The target, a thioredoxin family protein from Priestia flexa, had the sequence: MVFIMNSQYKAKAELYSDQASIKQLNQKLKESQDLYVYYYQVNCEHCKRVSPFLIPLAKKQGKEFTILNLEKYPDGWNQMFIMETPTLIYYRNGQEFGRIEGEHTEEEYKNFFKKY

The starting binder, a 125-residue nanobody, had the sequence: DVQLVESGGGLVQPGGSLRLSCAASGRSVSDNNNGWFRQAPGKEREFVVAILRVGTTKDAVSLEGRFTISRDNAKNTVYLQINSLRPEDTAVYYCASRRYDLSGSGGGFGPRRYWGQGTLVTVSS

A model of the two together, with the target as the first chain:
Amino acid sequence: MVFIMNSQYKAKAELYSDQASIKQLNQKLKESQDLYVYYYQVNCEHCKRVSPFLIPLAKKQGKEFTILNLEKYPDGWNQMFIMETPTLIYYRNGQEFGRIEGEHTEEEYKNFFKKY
Amino acid sequence: DVQLVESGGGLVQPGGSLRLSCAASGRSVSDNNNGWFRQAPGKEREFVVAILRVGTTKDAVSLEGRFTISRDNAKNTVYLQINSLRPEDTAVYYCASRRYDLSGSGGGFGPRRYWGQGTLVTVSS
Repeated sequence: MVFIMNSQYKAKAELYSDQASIKQLNQKLKESQDLYVYYYQVNCEHCKRVSPFLIPLAKKQGKEFTILNLEKYPDGWNQMFIMETPTLIYYRNGQEFGRIEGEHTEEEYKNFFKKY
Repeated sequence: DVQLVESGGGLVQPGGSLRLSCAASGRSVSDNNNGWFRQAPGKEREFVVAILRVGTTKDAVSLEGRFTISRDNAKNTVYLQINSLRPEDTAVYYCASRRYDLSGSGGGFGPRRYWGQGTLVTVSS
């Protein structure tokens, strides 16, 4: 029981290890040629369903990746015109090229990564 | 409650221009962030452009600056100017509004986001 709970805690912490503040995100947008940003909420059932496969998939793309918690950094909703969570946005040189909003299948997210 | 009604869609020739309107009621467009999305048949809805409450605009760079948002506070209307139309611009265009919330995103009183019913733009191939 205890080692299982510790393993789940450690795995969850590693899953979200690429989190940034809104200030750090703005800096990454200035610095990165290519950047994926995952916008989510902790208390979001759609986010809970997709994060376990979306985050590892995003990390495999070989481009910069970061995560923004919209409960902790609510300015992100308005600065990036986020209409729902989960939302994944691809930026090139700090400018949005495309986004995918709402809960999608793993295949739909793979197609998004192929396009961008 | 905010209601959004798009208009101005229709059939246009490639290379042409079109202006879509989004008439808002219930709240001033200057109190919200406003934007446009589009959805082509069989494709994901995609972001086109937004104008934030403070006046800053954001657009999808992949659209090469062909899409310009503006607002007219006196008419409570948001516009989308589409230039150099291409067949791939064929889609239903949706006006969207997100309420500015000083207390935090997703929280606070009442609905935070609104969608119009959409207006169809068809660019002949």

Residues are numbered sequentially along each chain, not by an antibody convention. The site on the target comprised a helical stretch bearing P74 and W77 to M80, the loop from F81 to E84, and a strand spanning Q95 to E101. The binder's framework residues F37, F47 and W115 lay against the hydrophobic pair F81 and M83, while its V61 and S62 hydrogen-bonded to the strand backbone. From CDR1, N33 hydrogen-bonded to target N78, and from CDR3, R98 and R113 reached the backbone of the target loop.

All structures below, and all gains, losses and unchanged outcomes, were computed rather than measured.

## Design 1: R98L + G104I

The R98L + G104I design was predicted to bind better than the starting nanobody and became the baseline. In CDR3, R98 had rested against target W77 and M83 and hydrogen-bonded to the backbone of I82. Leucine gave up that bond and settled against F81 and M83, a nonpolar surface that plausibly suited it. Binder G104 had grazed target P74, whereas I104 found no consistent partner. Elsewhere, binder L102 gained contact with P74, and binder R113 with W77. Neither edit was tested alone, so the credit could not be divided.

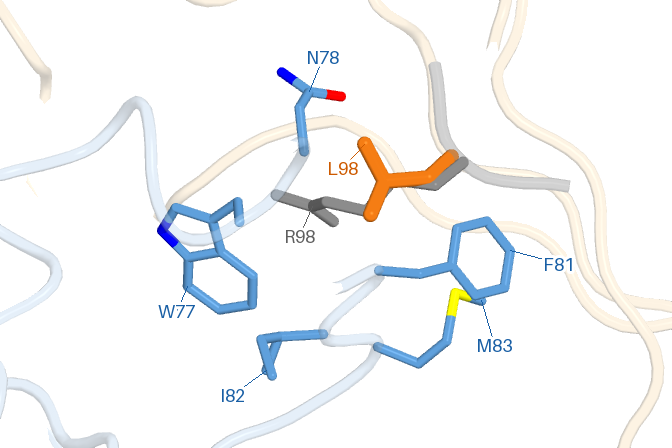
R98L beside target W77, F81 and M83, with the old side chain in gray, the new one in orange and target residues in blue. In every panel, a dashed line is a polar contact in that particular model; the discussion ignores those that don't recur across predictions.

## Design 2: R113A

R113A was predicted to weaken binding greatly. In the baseline, this CDR3 arginine lay against target W77 and M83 and hydrogen-bonded to the M83 backbone. The alanine variant could not be placed reliably on the target. A methyl group has neither arginine's reach nor its hydrogen-bond donors, which probably accounted for the loss.

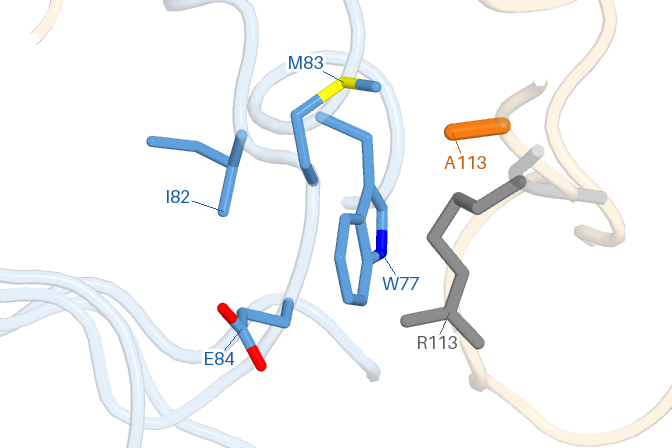
R113A near target W77, I82, M83 and E84.

## Design 3: R113Y

With R113Y, the nanobody was expected to be a much weaker binder than the baseline. No dependable binding arrangement emerged. Tyrosine is large and can donate a hydrogen bond, so the result suggested that the surface at target W77 and M83 favored something more specific to arginine, perhaps its flexibility or charge.

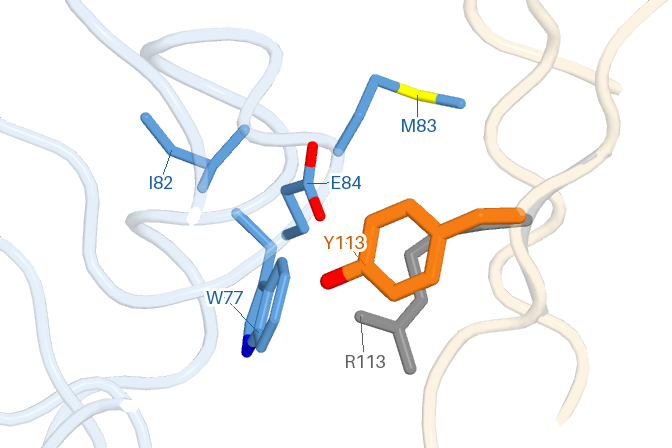
R113Y, superimposed on the baseline pose, near target W77, I82, M83 and E84.

## Design 4: N33Y + R99L + L102F

N33Y + R99L + L102F left predicted binding essentially unchanged and was not retained. In CDR1, Y33 touched target N78 and F81 but lacked asparagine's hydrogen bond to N78. In CDR3, L99 lost arginine's faint contact with N78, F102 lost leucine's contact with target P74, and the unedited Y100 no longer rested on N78. The aromatic ring at position 33 may have offset these losses, or the lost contacts may have mattered little.

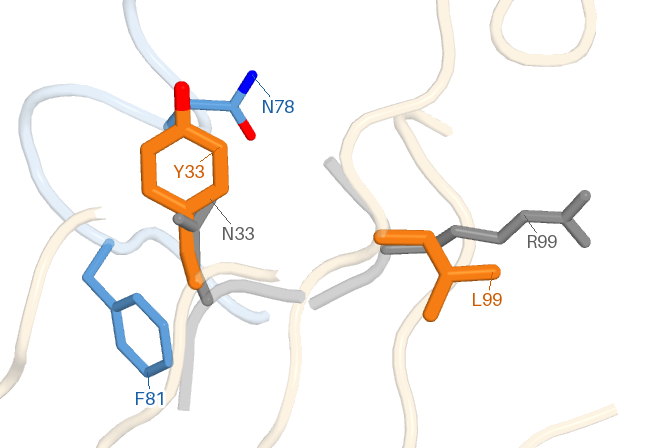
N33Y + R99L with target N78 and F81.

## Design 5: R113P

The R113P variant was predicted to bind worse than the baseline. Proline only brushed target M83, and both the W77 contact and the backbone hydrogen bond disappeared, as might be expected of a short ring with no donor. The contacts did not explain why the penalty was milder than for alanine or tyrosine.

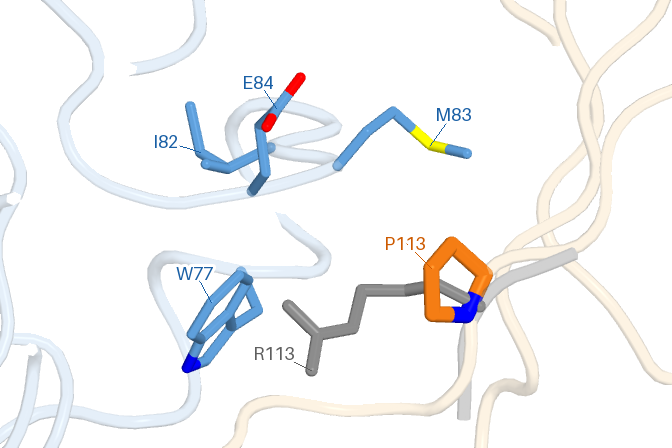
R113P alongside target W77, I82, M83 and E84.

## Design 6: N33Y + G35L + Y100N

Together, N33Y + G35L + Y100N were predicted to weaken binding severely. In the baseline, binder N33 and Y100 both engaged target N78, and G35 in CDR1 lay just within reach of target F81. The variant yielded no trustworthy complex. Since N33Y had been tolerated in design 4, crowding by L35 or loss of the Y100 ring seemed likelier causes, although neither was isolated.

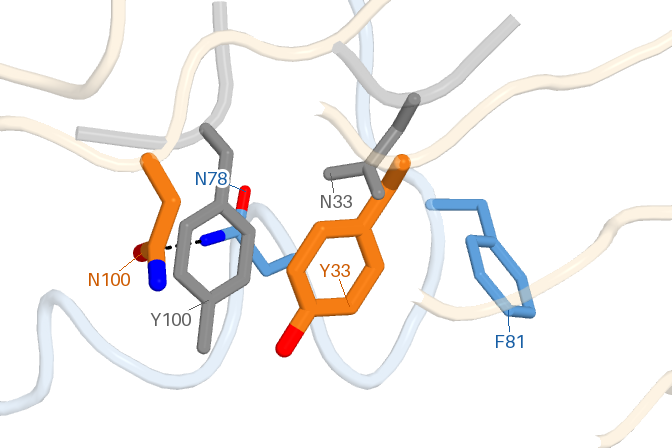
N33Y + Y100N with target N78 and F81.

## Design 7: R53T + R113A

The R53T + R113A design was expected to be a far weaker binder. Position 53 in CDR2 made no stable contact before or after the edit. A113 still touched target M83 but lost W77 and the backbone hydrogen bond. Binder A96 also left target F81, while binder N33 gained a hydrogen bond to the N78 backbone. Given design 2, R113A was probably sufficient to explain the decline.

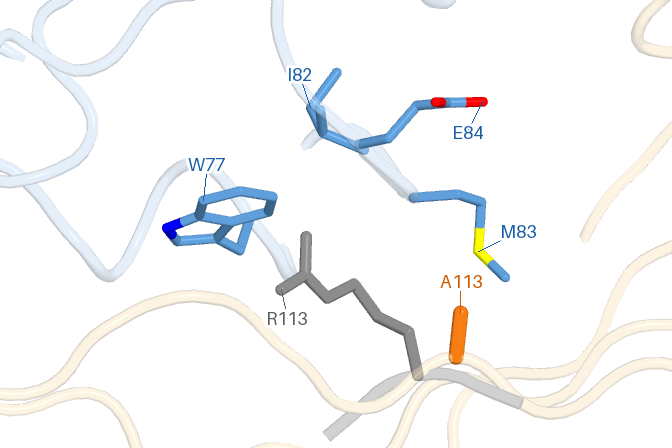
R113A facing target W77, I82, M83 and E84.

## Design 8: G110P

G110P was predicted to strengthen binding, and it joined R98L + G104I in the baseline. The CDR3 glycine had only skimmed target Q41 and W77, whereas proline sat against W77. This single edit was favorable even though binder L102 lost its contact with target P74. Proline rings pair well with aromatic side chains, and the restricted backbone may also have steadied the loop.

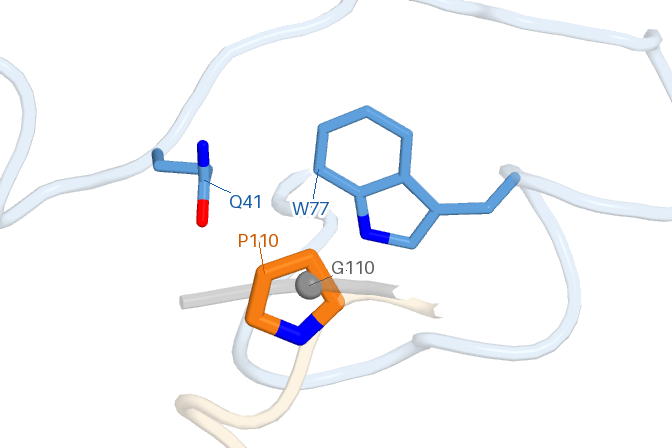
G110P with target Q41 and W77.

## Design 9: S97R

With S97R, the nanobody was predicted to bind far worse than the new baseline. The serine, at the base of CDR3, had been in marginal contact with target F81 and M83, and the variant could not be positioned with confidence. A long, charged side chain may have disrupted the binder's packing beside this hydrophobic patch.

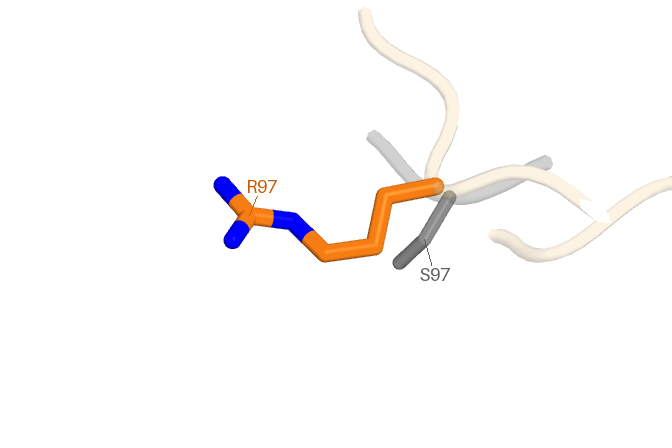
S97R, superimposed on the baseline pose, with no target residue near enough to be drawn.

## Design 10: G108N

G108N had no appreciable effect on predicted binding, and the baseline stood. The CDR3 glycine had made glancing contact with target E71, and asparagine formed no lasting interaction. The position appeared to be peripheral, with little to lose.

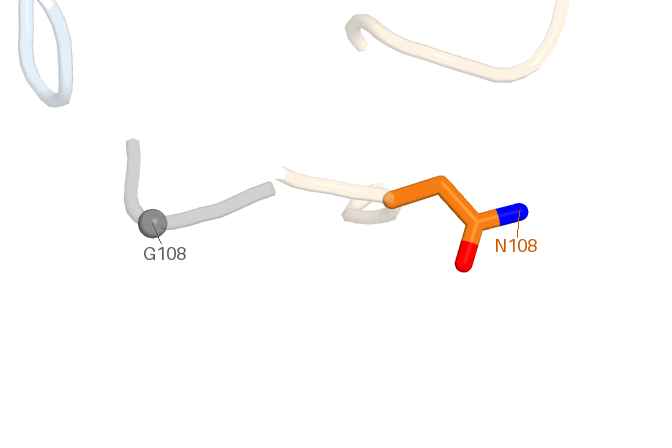
G108N, with the baseline binder superimposed on the new pose and no target residue near enough to be drawn.

## Design 11: G35P + D59W + Y100F

The G35P + D59W + Y100F design was expected to bind about as well as the baseline and was not carried forward. P35 came against target F81, as did binder L52, while binder N33 and F37 withdrew from it. F37 also exchanged target E101 for R99, and binder E44 gained target I100. In CDR2, W59 lost aspartate's slight contact with target E96, while F100 grazed N78 much as tyrosine had. Contacts thus seemed to have been redistributed without net benefit.

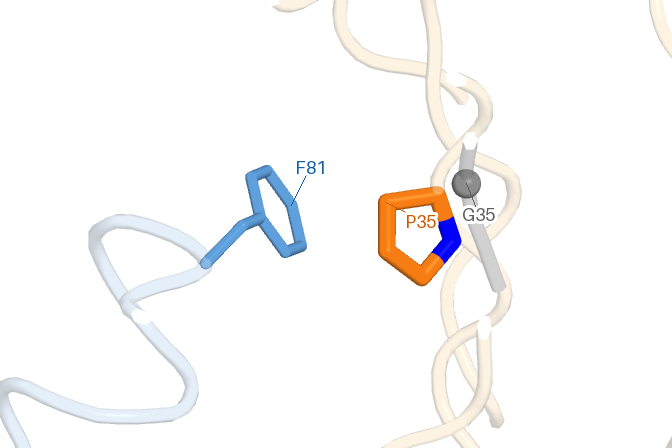
G35P next to target F81.

## Design 12: L52I + G107R + P111G

L52I + G107R + P111G was predicted to weaken binding markedly. Position 52 in CDR2 stayed at the fringe of target N78 and Q79, and position 107 in CDR3 had no regular partner in either form. The clearest change was at binder P111, whose contact with target W77 vanished, while binder L98 also lost target M83. Glycine may have both uncovered the tryptophan and loosened CDR3, although the other edits could have contributed.

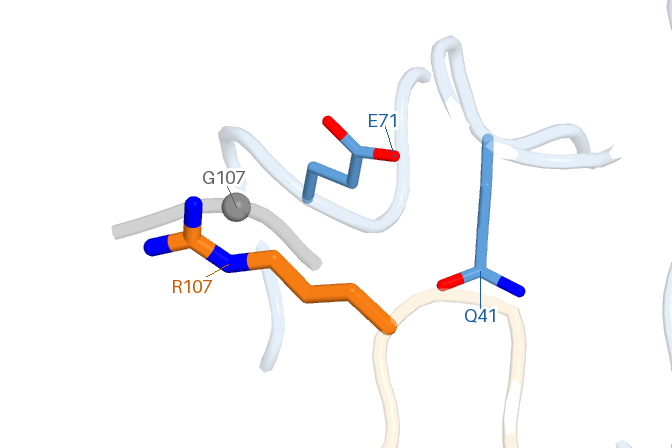
G107R near target Q41 and E71, with the baseline binder superimposed on the new pose.

## Design 13: N33S + K58L + L98M

Carrying N33S + K58L + L98M, the nanobody was expected to be a stronger binder, and all three edits entered the baseline. S33 preserved the hydrogen bond to target N78 and the contact with F81. In CDR2, L58 traded lysine's hydrogen bond to the target Q79 backbone for nonpolar contact with M80. Where L98 had touched F81 and M83, M98 extended across target W77, N78, F81 and I82. Binder R45 regained its original salt bridge with target E84, and binder F47 left F81. Flexible methionine may have followed this surface better than branched leucine, but no edit was isolated.

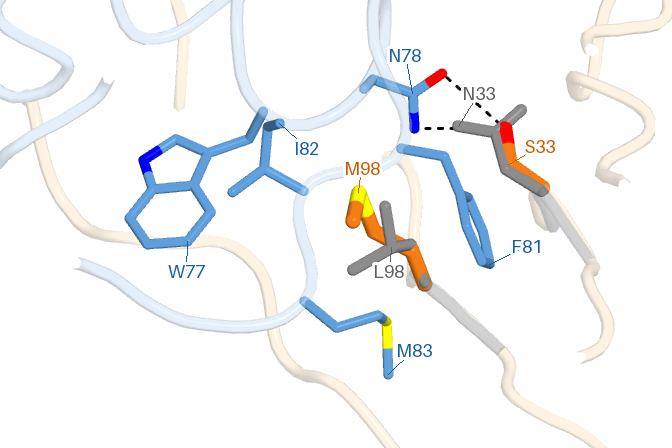
L98M + N33S with target W77, N78, F81, I82 and M83.

## Design 14: M98L + G107S + R113V

The M98L + G107S + R113V variant was predicted to bind much worse than the updated baseline. L98 retained only target F81, and S107, like glycine, had no persistent contact. V113 kept target M83 but lost W77 and the backbone hydrogen bond. Binder F47 recovered F81, but binder F37, E44 and A96 lost target E101, H104 and F81, respectively. Reversing L98M may have contributed, and the earlier edits at position 113 pointed to loss of arginine as a major cause.

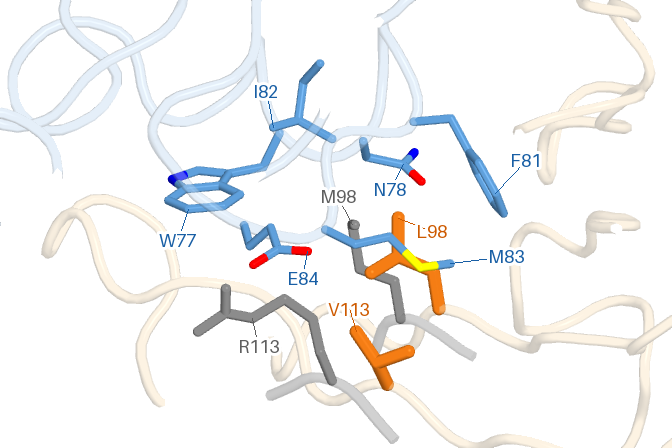
M98L + R113V with target W77, N78 and F81 to E84.

## Design 15: D59I + A96V + R113A

D59I + A96V + R113A was expected to give a much weaker binder, so the baseline was kept. I59 remained at the edge of target E96, and V96 in CDR3 touched F81 and M83 as alanine had. A113 lost W77 and the hydrogen bond and scarcely reached M83. Binder M98 shifted from target W77 and I82 toward M83, binder S62 lost target F97, and binder F47 regained F81. R113A was again the likeliest cause, since it had produced a large predicted loss alone.

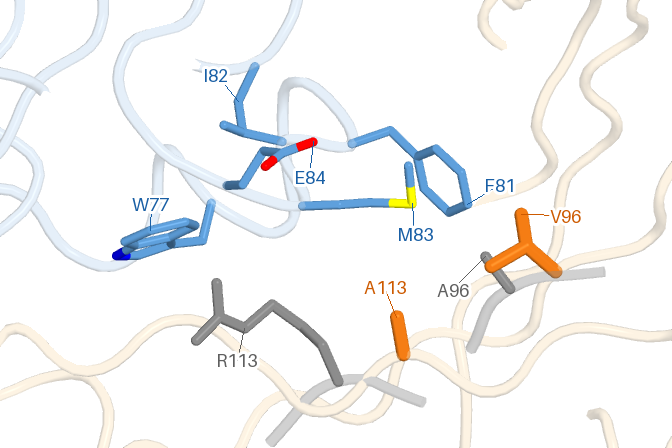
A96V + R113A with target W77 and F81 to E84.

## The final design and the preferences of the site

Design 13 was the best overall and was predicted to bind far better than the starting nanobody. It carried N33S + K58L + R98M + G104I + G110P relative to the start.

Its sequence was: DVQLVESGGGLVQPGGSLRLSCAASGRSVSDNSNGWFRQAPGKEREFVVAILRVGTTLDAVSLEGRFTISRDNAKNTVYLQINSLRPEDTAVYYCASMRYDLSISGGGFPPRRYWGQGTLVTVSS

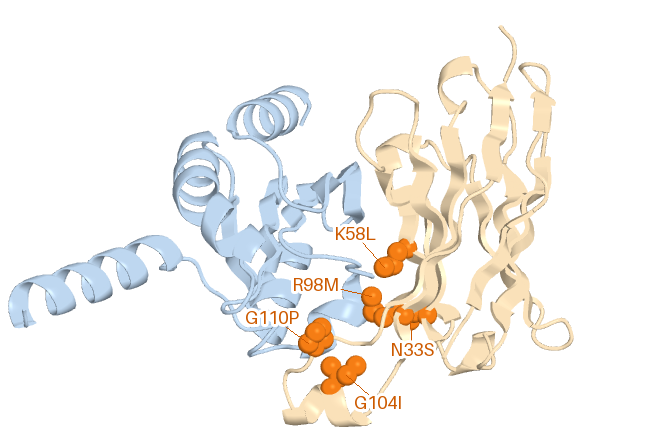
The final complex, with the target in pale blue, the binder in pale orange and side chains that differ from the start as orange spheres.

The predictions favored a binder that covered target W77, F81 and M83 with nonpolar surface while hydrogen-bonding to nearby polar groups. The clearest preference was for arginine at binder position 113, spanning W77 and M83 and bonding to the M83 backbone. Proline at 110 was favored against W77, and proline at 111 probably served a similar role. Methionine at 98, leucine at 58 against target M80, and a small hydrogen-bonding residue at 33 for target N78 were favored as a group.

The binder's framework supplied much of the remaining modelled interface: aromatic F37 and W115 on the hydrophobic loop, R45 paired with target E84, and F47, V61 and S62 along the strand. These positions were never edited, so their importance was inferred from contacts alone. Binder positions 59, 99, 102 and 108 tolerated at least one substitution. The predictions disfavored every tested replacement of R113, as well as arginine at 97, and less certainly argued against leucine at 35 or glycine at 111.